The target was a DUF3303 family protein from Bradyrhizobium, and the site chosen on it posed a mixed chemical problem. One part is helical and largely oily, with F20, L26, L27 and F30 exposed beside the more polar H16, N19, S23 and Q24. Next to it lie a strand, I43 to A48, and a loop, N49 to R53, where much of what is on offer is backbone. A binder therefore had to cover greasy side chains with one part of its surface and satisfy polar backbone groups with another. No affinity was measured for any design described here: the structures and the binding outcomes alike were computed, and both remain predictions.

The target sequence was: MKYMLEYTVRTAGLSHDQNFAGSQSLLTAFSKWKPEEEKGLTIHAFVANLAGRGGYVLVEADDPKIITTFVSKYNFWNDITVVPVIDIGESVPINASSLAWAQSASRS

The binder was an 85-residue minibinder, and the starting sequence was: SMVDEEFRRLVEEIEEAADGSEEEFLDAVQDLLDFQQENAQKLLEFMREHPSEYSQAAFLAQMAKGDPELGKELVEWLREKRRQQ

In silico complex, binder last:
């Protein structure tokens, strides 16, 4: 299953020195980052938010606990939302079937 | 490789522009963010091969976009870390 992760680096209400120290610590963590150690996680997209301190990561895993494990590591620096998603090509036939069901179910 | 070389060149431009005006620095930051947006799929291979380099650069650009003074300080800190190696 695919998940869209929206992350935002926590900076609001922090002093400049706190933001600098937090940024140093996250840059240090990234210097050691090994995506292959994220077992069972596939990254399909990793893009920055052009307007702010955050971004989007499109990921895939068979077990939602893999997603929880991944996001929990970065909750130290980030506020993260997790939204389950499907490819648009998969949603089209589902929407067609749901409409057919709704039309049938609404008949007396 | 061509996308890899351009990404690295844009990161170098950010680091060089940190010594210049805020306008020059923000222009360099914006160029990297625009390139990342335009080339997101191609840059997935770069990220897989060079994850530390990609994630540090992306984070630096994001922070610098929102706070150029912080961004310039982070550039200097990264330079100092490299000198110590």
């Amino acid at each position: 299953m695919k998940y869209m992760l929206e992350y935002t680096v926590r900076t609001a209400g922090l002093s400049h020195d706190q933001n600098f120290a937090g940024s140093q610590s996250l840059l240090t963590a990234f210097s050691k980052w090994k995506p292959e150690e994220e077992k069972g996680l596939t990254i399909h997209a990793f893009v920055a938010n052009l307007a702010g301190r955050g971004g989007y990561v499109l990921v895939e895993a068979d077990d939602p606990k893999i997603i929880t494990t991944f996001v929990s590591k970065y909750n130290f620096w980030n506020d993260i939302t997790v939204v389950p998603v499907i490819d648009i090509g998969e949603s089209v036939p589902i929407n067609a079937s749901s409409l057919a069901w709704a039309q049938s179910a609404s008949r007396s | 490789s061509m996308v890899d070389e351009e990404f690295r060149r844009l990161v170098e431009e950010i680091e060089e522009a940190a010594d210049g005006s805020e306008e020059e620095f923000l222009d360099a930051v914006q160029d990297l963010l625009d390139f990342q947006q335009e080339n997101a799929q191609k840059l997935l291979e770069f990220m897989r091969e060079h994850p530390s380099e990609y994630s540090q650069a992306a984070f630096l650009a994001q922070m610098a976009k929102g706070d150029p003074e912080l961004g310039k300080e982070l550039v200097e800190w990264l330079r100092e870390k490299r000198r110590q190696q």

Three of its helices made the modelled contacts. Helix 2 lay along the strand through residues such as Q36, L44, M47 and R48. Helix 3 ran across the centre, with P51, S52, Y54, S55, Q56, F59, Q62 and M63 all touching the target. Helix 4 covered the far end of the helical patch with L70, E73, L74, W77 and L78. This was the first working design.

Trial 1 made the mutation F59L, in helix 3. The F59L mutant was predicted to bind the target less avidly than the working design. F59 had packed on the target's V9, S23, L26, L27 and F30, whereas L59 kept only L26, L27 and F30. The smaller, non-aromatic side chain probably covered less of the oily patch. F59 was retained.

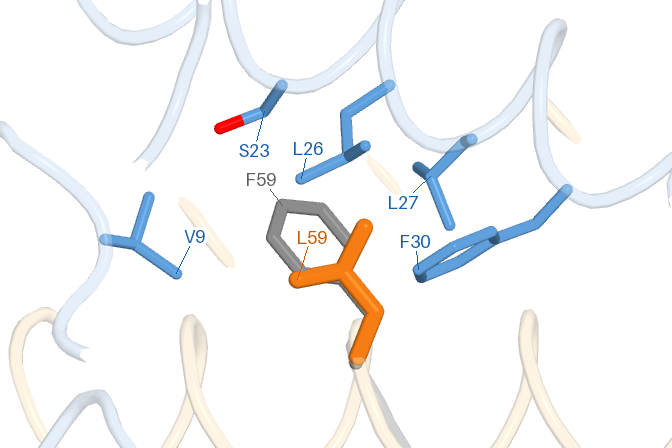
F59L, with the old side chain in gray, the new one in orange and the target's V9, S23, L26, L27 and F30 in blue. Dashes in these pictures mark polar contacts in a single prediction; a bond that most other predictions lack is treated as absent in the text.

Trial 2 combined S55Q + F59D in helix 3 with L70V in helix 4. Together they were expected to weaken binding to the target greatly. S55 had packed on F30 and W33, F59 on the oily patch, and L70 on H16, N19 and F20; the variant could not be placed on the target with confidence, so its own contacts are unknown. A charged aspartate facing oily side chains is a likely contributor, but the three mutations were not separated. None was kept.

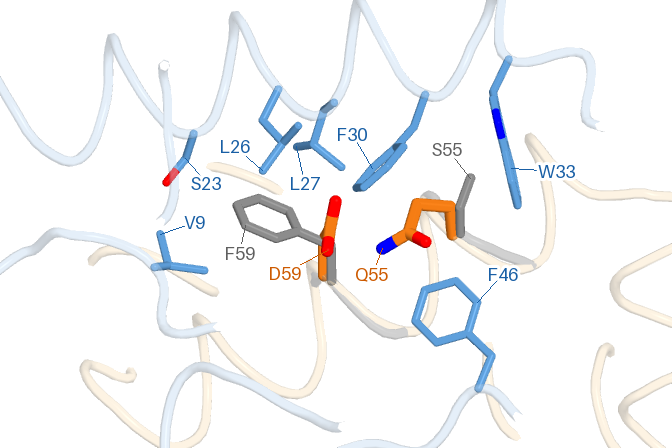
S55Q and F59D, laid onto the pose of the earlier design, near the target's V9, S23, L26, L27, F30, W33 and F46.

Trial 3 paired P51W, at the start of helix 3, with Q62Y, further along it. My reading of the prediction is that P51W + Q62Y weakened binding severely. W51 kept the contacts of P51 with W33 and P35 and added I43 and F46. Y62 gave up the hydrogen bond of Q62 to the target's Y7 and its packing on A48, but gained V9, G52, R53 and G54, with side-chain hydrogen bonds to the backbone of R53 and G54. The contact list thus grew, and does not explain the loss; two bulky aromatics may simply have been hard to accommodate. The working design stayed as it was.

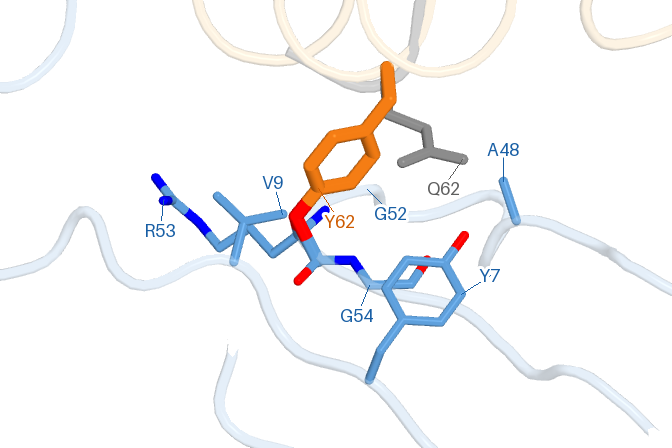
Q62Y beside the target's Y7, V9, A48, G52, R53 and G54.

Trial 4 joined D34E, in helix 2, to K65Q, in helix 3. What D34E + K65Q did to binding, relative to the working design, was predicted to be an improvement. Residue 34 sat at the margin of L50 both before and after. K65 had also been marginal, while Q65 packed on A51 and its side chain hydrogen-bonded to the backbone of L50, A51 and G52. An uncharged amide suits exposed backbone, which may have helped, though the pair leaves the credit undivided. Both mutations were carried forward.

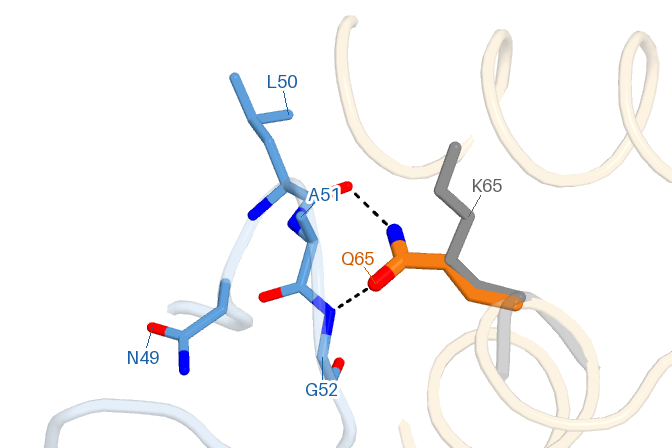
K65Q at the target loop formed by N49, L50, A51 and G52.

Trial 5 tested L74S, in helix 4. The L74S mutant was predicted to bind the target far less avidly than the working design. L74 had packed on F20 and S23 of the target; the model gave no reliable placement for the serine. Replacing an oily side chain with a small polar one probably removed cover that F20 needed. L74 was restored.

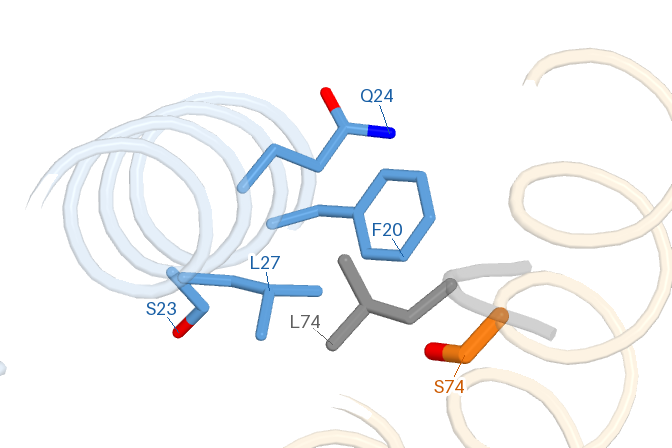
L74S near the target's F20, S23, Q24 and L27.

Trial 6 combined Q62L, in helix 3, with E73H, in helix 4. The pair was expected to weaken binding to the target greatly. Q62 had hydrogen-bonded to Y7 and to the backbone of G54 while packing on Y7 and A48; L62 packed only on R53 and G54. E73 had hydrogen-bonded to H16 and packed on F20, and H73 kept only the packing. Leucine cannot make side-chain hydrogen bonds, a plausible part of the cost, but the two changes were not tested apart. Neither was kept.

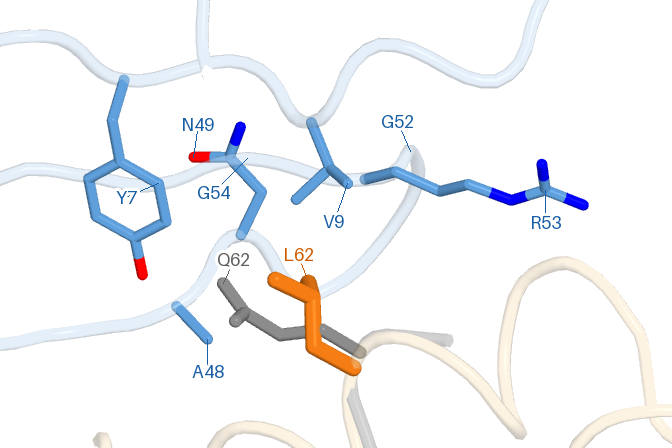
Q62L beside the target's Y7, V9, A48, N49, G52, R53 and G54.

Trial 7 brought together E5A in helix 1, Q41D in helix 2 and Q62T in helix 3. My reading of the prediction is that E5A + Q41D + Q62T strengthened binding. Residue 5 had no steady contact with the target in either form. Q41 lost its side-chain hydrogen bond to the backbone of H44, and D41 made no steady contact in its place. T62 packed on R53 and G54, without the hydrogen bonds and the Y7 and A48 contacts of Q62. The contacts alone would not have suggested a gain; the smaller size of threonine may have suited the loop. All three mutations entered the working design.

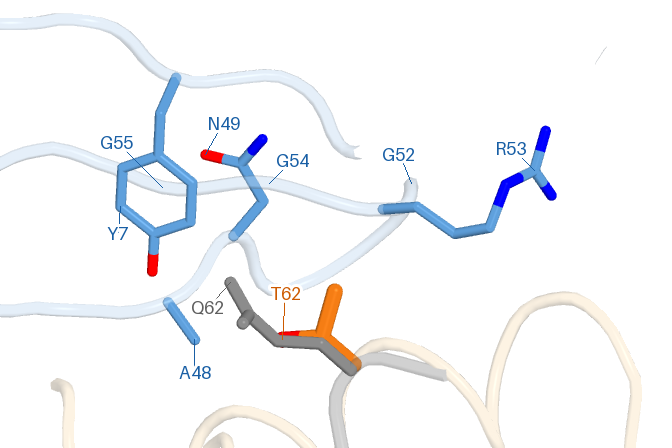
Q62T beside the target's Y7, A48, N49, G52, R53, G54 and G55.

Trial 8 made the mutation L44F, in helix 2. What L44F did to binding, relative to the working design, was predicted to be a reduction. F44 packed on I43 as well as on the H44 and A45 already touched by L44. Elsewhere, M47 lost its packing on I43, and R48 lost its side-chain hydrogen bond to the backbone of I43. The larger ring may have crowded its neighbours on the helix. L44 was retained.

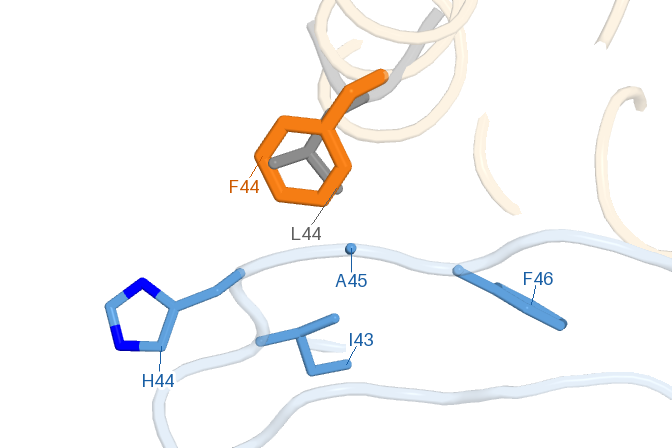
L44F near the target's I43, H44, A45 and F46.

Trial 9 replaced a helix 4 leucine in L70Q. The L70Q mutant was predicted to bind the target less avidly than the working design. Q70 still packed on H16, N19 and F20, as L70 had, and its side chain added a hydrogen bond to the backbone of H16. The likely cost was polarity, an amide having taken the place of an oily side chain against F20. L70 stayed.

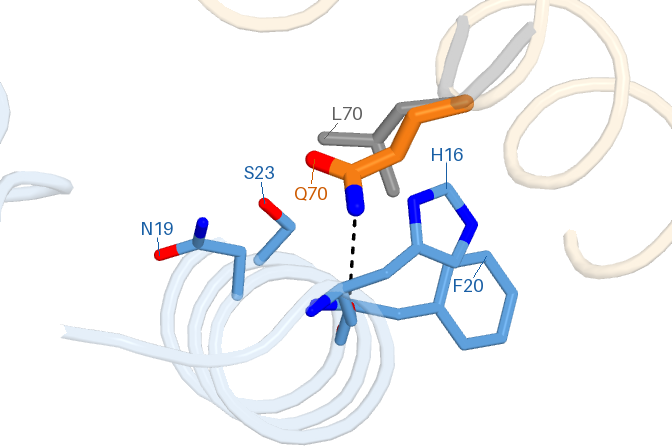
L70Q near the target's H16, N19, F20 and S23.

Trial 10 made Q65K, in helix 3, restoring the lysine of the starting sequence. This mutation was expected to strengthen binding to the target. The hydrogen bonds of Q65 to the loop backbone and its packing on A51 disappeared, and K65 packed on L50 and G52 instead. Q36 and T62 both gained packing on A48, and T62 also touched G52. Those neighbouring contacts may account for the gain, since the hydrogen bonds at residue 65 were lost. K65 was carried forward, which also makes it doubtful that K65Q was what had helped in trial 4.

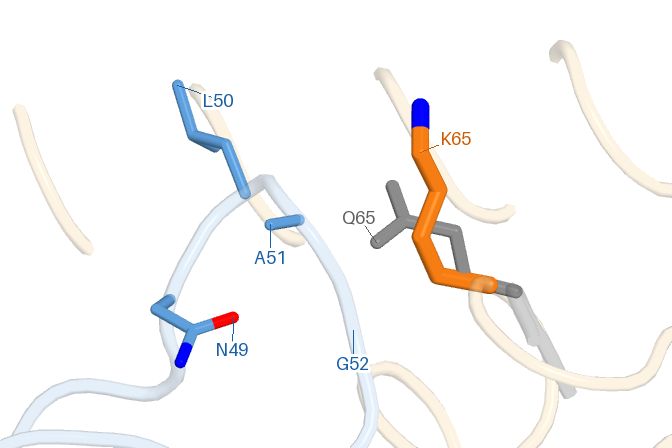
Q65K at the target's N49, L50, A51 and G52.

Trial 11 combined the neighbouring helix 3 mutations Y54V + S55A. My reading of the prediction is that the pair weakened binding severely. Y54 had packed on F46 and hydrogen-bonded through its side chain to the backbone there; V54 had no steady contact. A55 kept F30 and W33 but lost F46. Valine can offer neither a ring nor a hydroxyl, a probable cause, although S55A was not tested alone. Both original residues were kept.

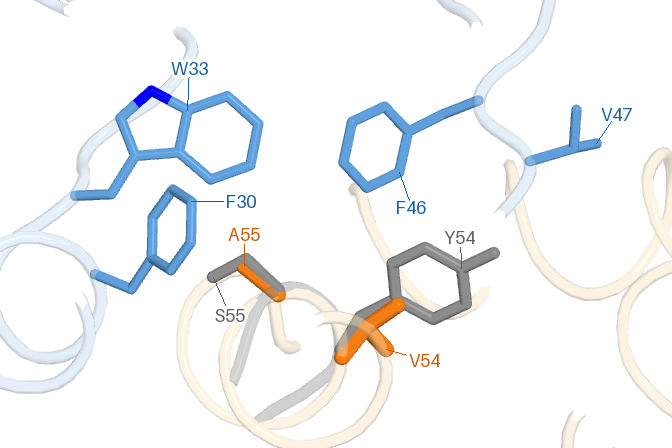
Y54V and S55A near the target's F30, W33, F46 and V47.

Trial 12 tested R48A, in helix 2. What R48A did to binding, relative to the working design, was predicted to be essentially nothing. The arginine side chain had hydrogen-bonded to the backbone of I43, and the alanine had no steady contact. That bond was probably worth little, perhaps because a long charged side chain at an exposed edge is also well served by water. R48 remained in the working design.

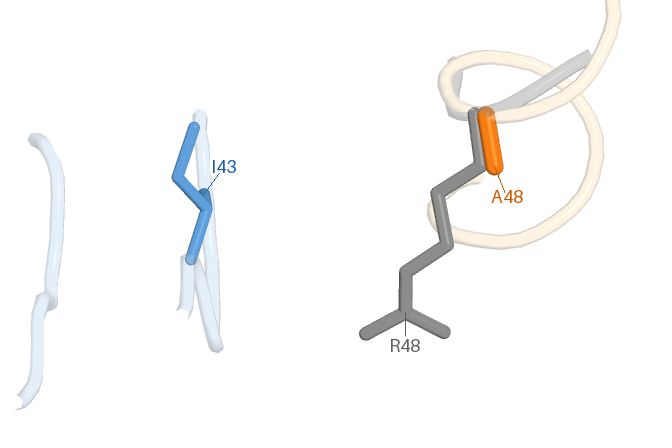
R48A near the target's I43.

Trial 13 joined S55R in helix 3 to L70F + E73S in helix 4. The triple mutant was predicted to bind the target less avidly than the working design. R55 kept F30, W33 and F46 and added packing and a hydrogen bond to the target's Y74. F70 kept the contacts of L70 and added S23. S73, however, lost the hydrogen bond and packing that E73 had made with H16, keeping only F20. That loss is one candidate for the decline, but the mutations were not separated. None was kept.

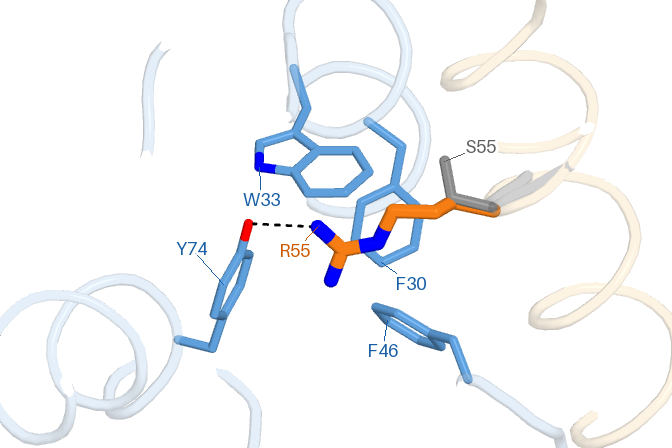
S55R near the target's F30, W33, F46 and Y74.

Trial 14 made T62Q, returning residue 62 to the starting glutamine. On its own, this mutation was expected to weaken binding to the target greatly. T62 had packed on A48, G52, R53 and G54, with a backbone-to-backbone hydrogen bond to R53 and side-chain hydrogen bonds to the backbone of R53 and G54. Q62 regained Y7 but lost G52 and those bonds to the loop. The compact hydroxyl side chain seems the better match here. T62 was retained.

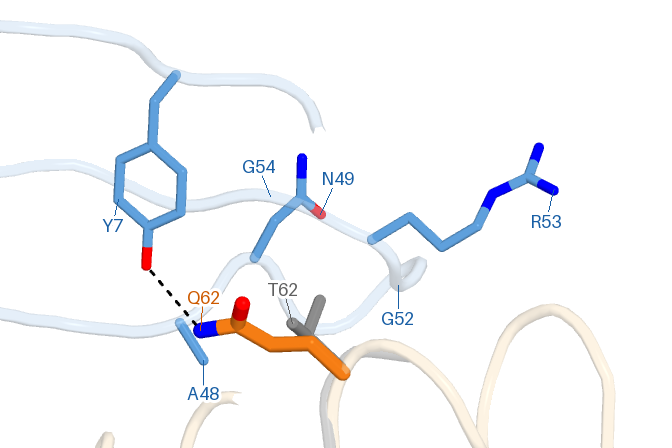
T62Q beside the target's Y7, A48, N49, G52, R53 and G54.

Trial 15 changed L44K, in helix 2. My reading of the prediction is that L44K left binding unchanged. Both the leucine and the lysine packed on H44. R48 lost its hydrogen bond to the backbone of I43, and T62 its packing on G54. The long carbon chain of lysine can lie against a neighbour much as leucine does, which may be why little changed. L44 was kept.

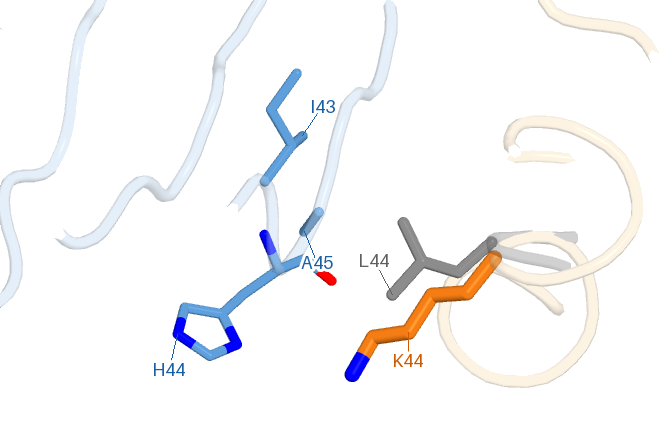
L44K near the target's I43, H44 and A45.

Trial 16 combined K65R + G66A in helix 3 with E73D in helix 4. What the three did to binding, relative to the working design, was predicted to be essentially nothing. R65 gained a side-chain hydrogen bond to the backbone of L50 and kept G52. A66 packed on G52 and R53, in place of the backbone hydrogen bond of G66 to R53. D73 preserved the hydrogen bond to H16 and the packing on F20. The substitutions were mostly conservative, though opposing effects could be hidden in the sum. None was adopted.

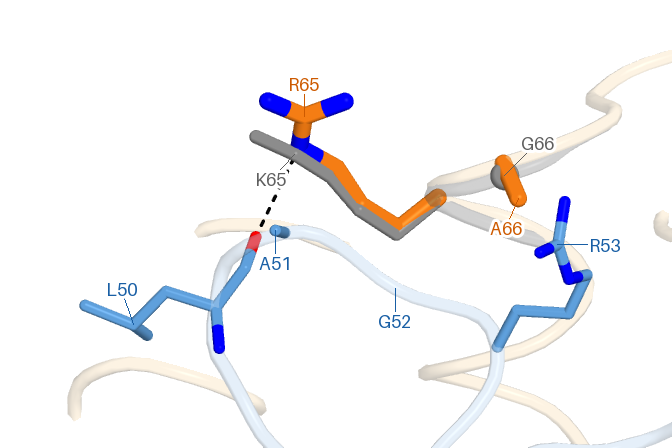
K65R and G66A near the target's L50, A51, G52 and R53.

Trial 17 tested E73W, in helix 4. The E73W mutant was predicted to bind the target less avidly than the working design. W73 still packed on F20 but had neither the hydrogen bond nor the packing that E73 made with H16. Losing the acid opposite a histidine probably cost more than the larger aromatic surface returned. E73 was retained.

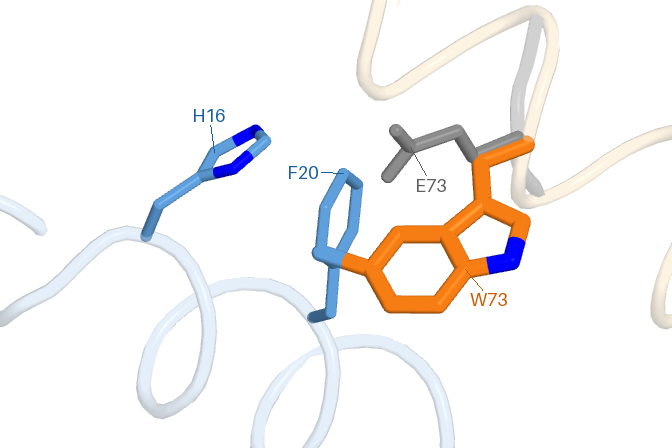
E73W near the target's H16 and F20.

Trial 18 made F59A, in helix 3. This mutation was expected to weaken binding to the target. F59 had packed on S23, L26, L27 and F30, and A59 reached only F30. M63 moved onto S23 and L26 but left V9 and R53, while L70 lost N19. The small methyl group most likely left the oily patch poorly covered. F59 stayed.

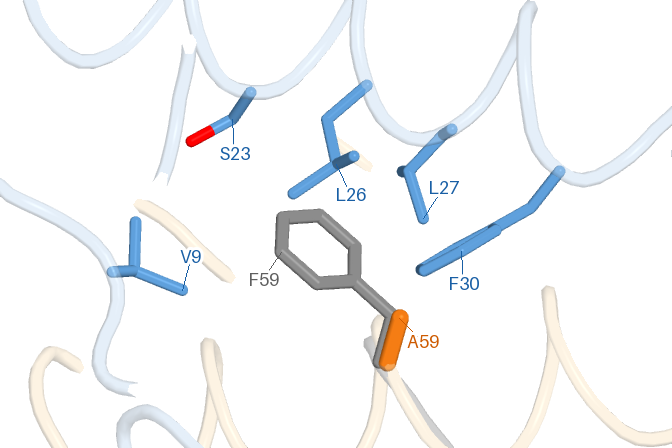
F59A near the target's V9, S23, L26, L27 and F30.

The best design overall was therefore the one reached in trial 10, which differs from the start by E5A, D34E, Q41D and Q62T and is predicted to bind far better: SMVDAEFRRLVEEIEEAADGSEEEFLDAVQDLLEFQQENADKLLEFMREHPSEYSQAAFLATMAKGDPELGKELVEWLREKRRQQ

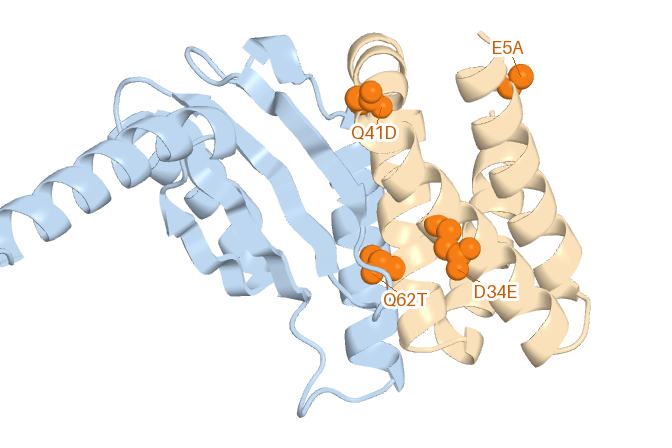
The whole final complex, with the target in pale blue, the binder in pale orange and the side chains that differ from the start as orange spheres.

Taken together, the predictions favor a binder that treats the two halves of this site differently. Against the helical patch they favor oily side chains of the right size. Phenylalanine at 59 was preferred to leucine and alanine when each was tested alone, and aspartate fared badly in company. Leucine at 70 was preferred to glutamine, and leucine at 74 strongly to serine. Between these leucines, an acid at 73 is favored to meet H16: tryptophan was worse alone, histidine and serine appeared only in losing combinations, and aspartate was tolerated in a neutral one.

Against the strand and loop, the predictions favor compact polar contact over bulk. Threonine at 62 was strongly preferred to glutamine in a direct test, while tyrosine and leucine there appeared only in combinations that lost. Y54, which holds F46 by both ring and hydrogen bond, looks worth keeping, though its replacement was tested only alongside S55A. Lysine at 65 was preferred to glutamine in the later background, and arginine was tolerated among other changes. The edge at 44 and 48 was more forgiving, accepting lysine and alanine respectively, but phenylalanine at 44 was disfavored. What to avoid, then, is polar or undersized replacement over F20, L26, L27 and F30, loss of the acid facing H16, and bulk at 62. A longer list of contacts was not by itself a sign of better predicted binding.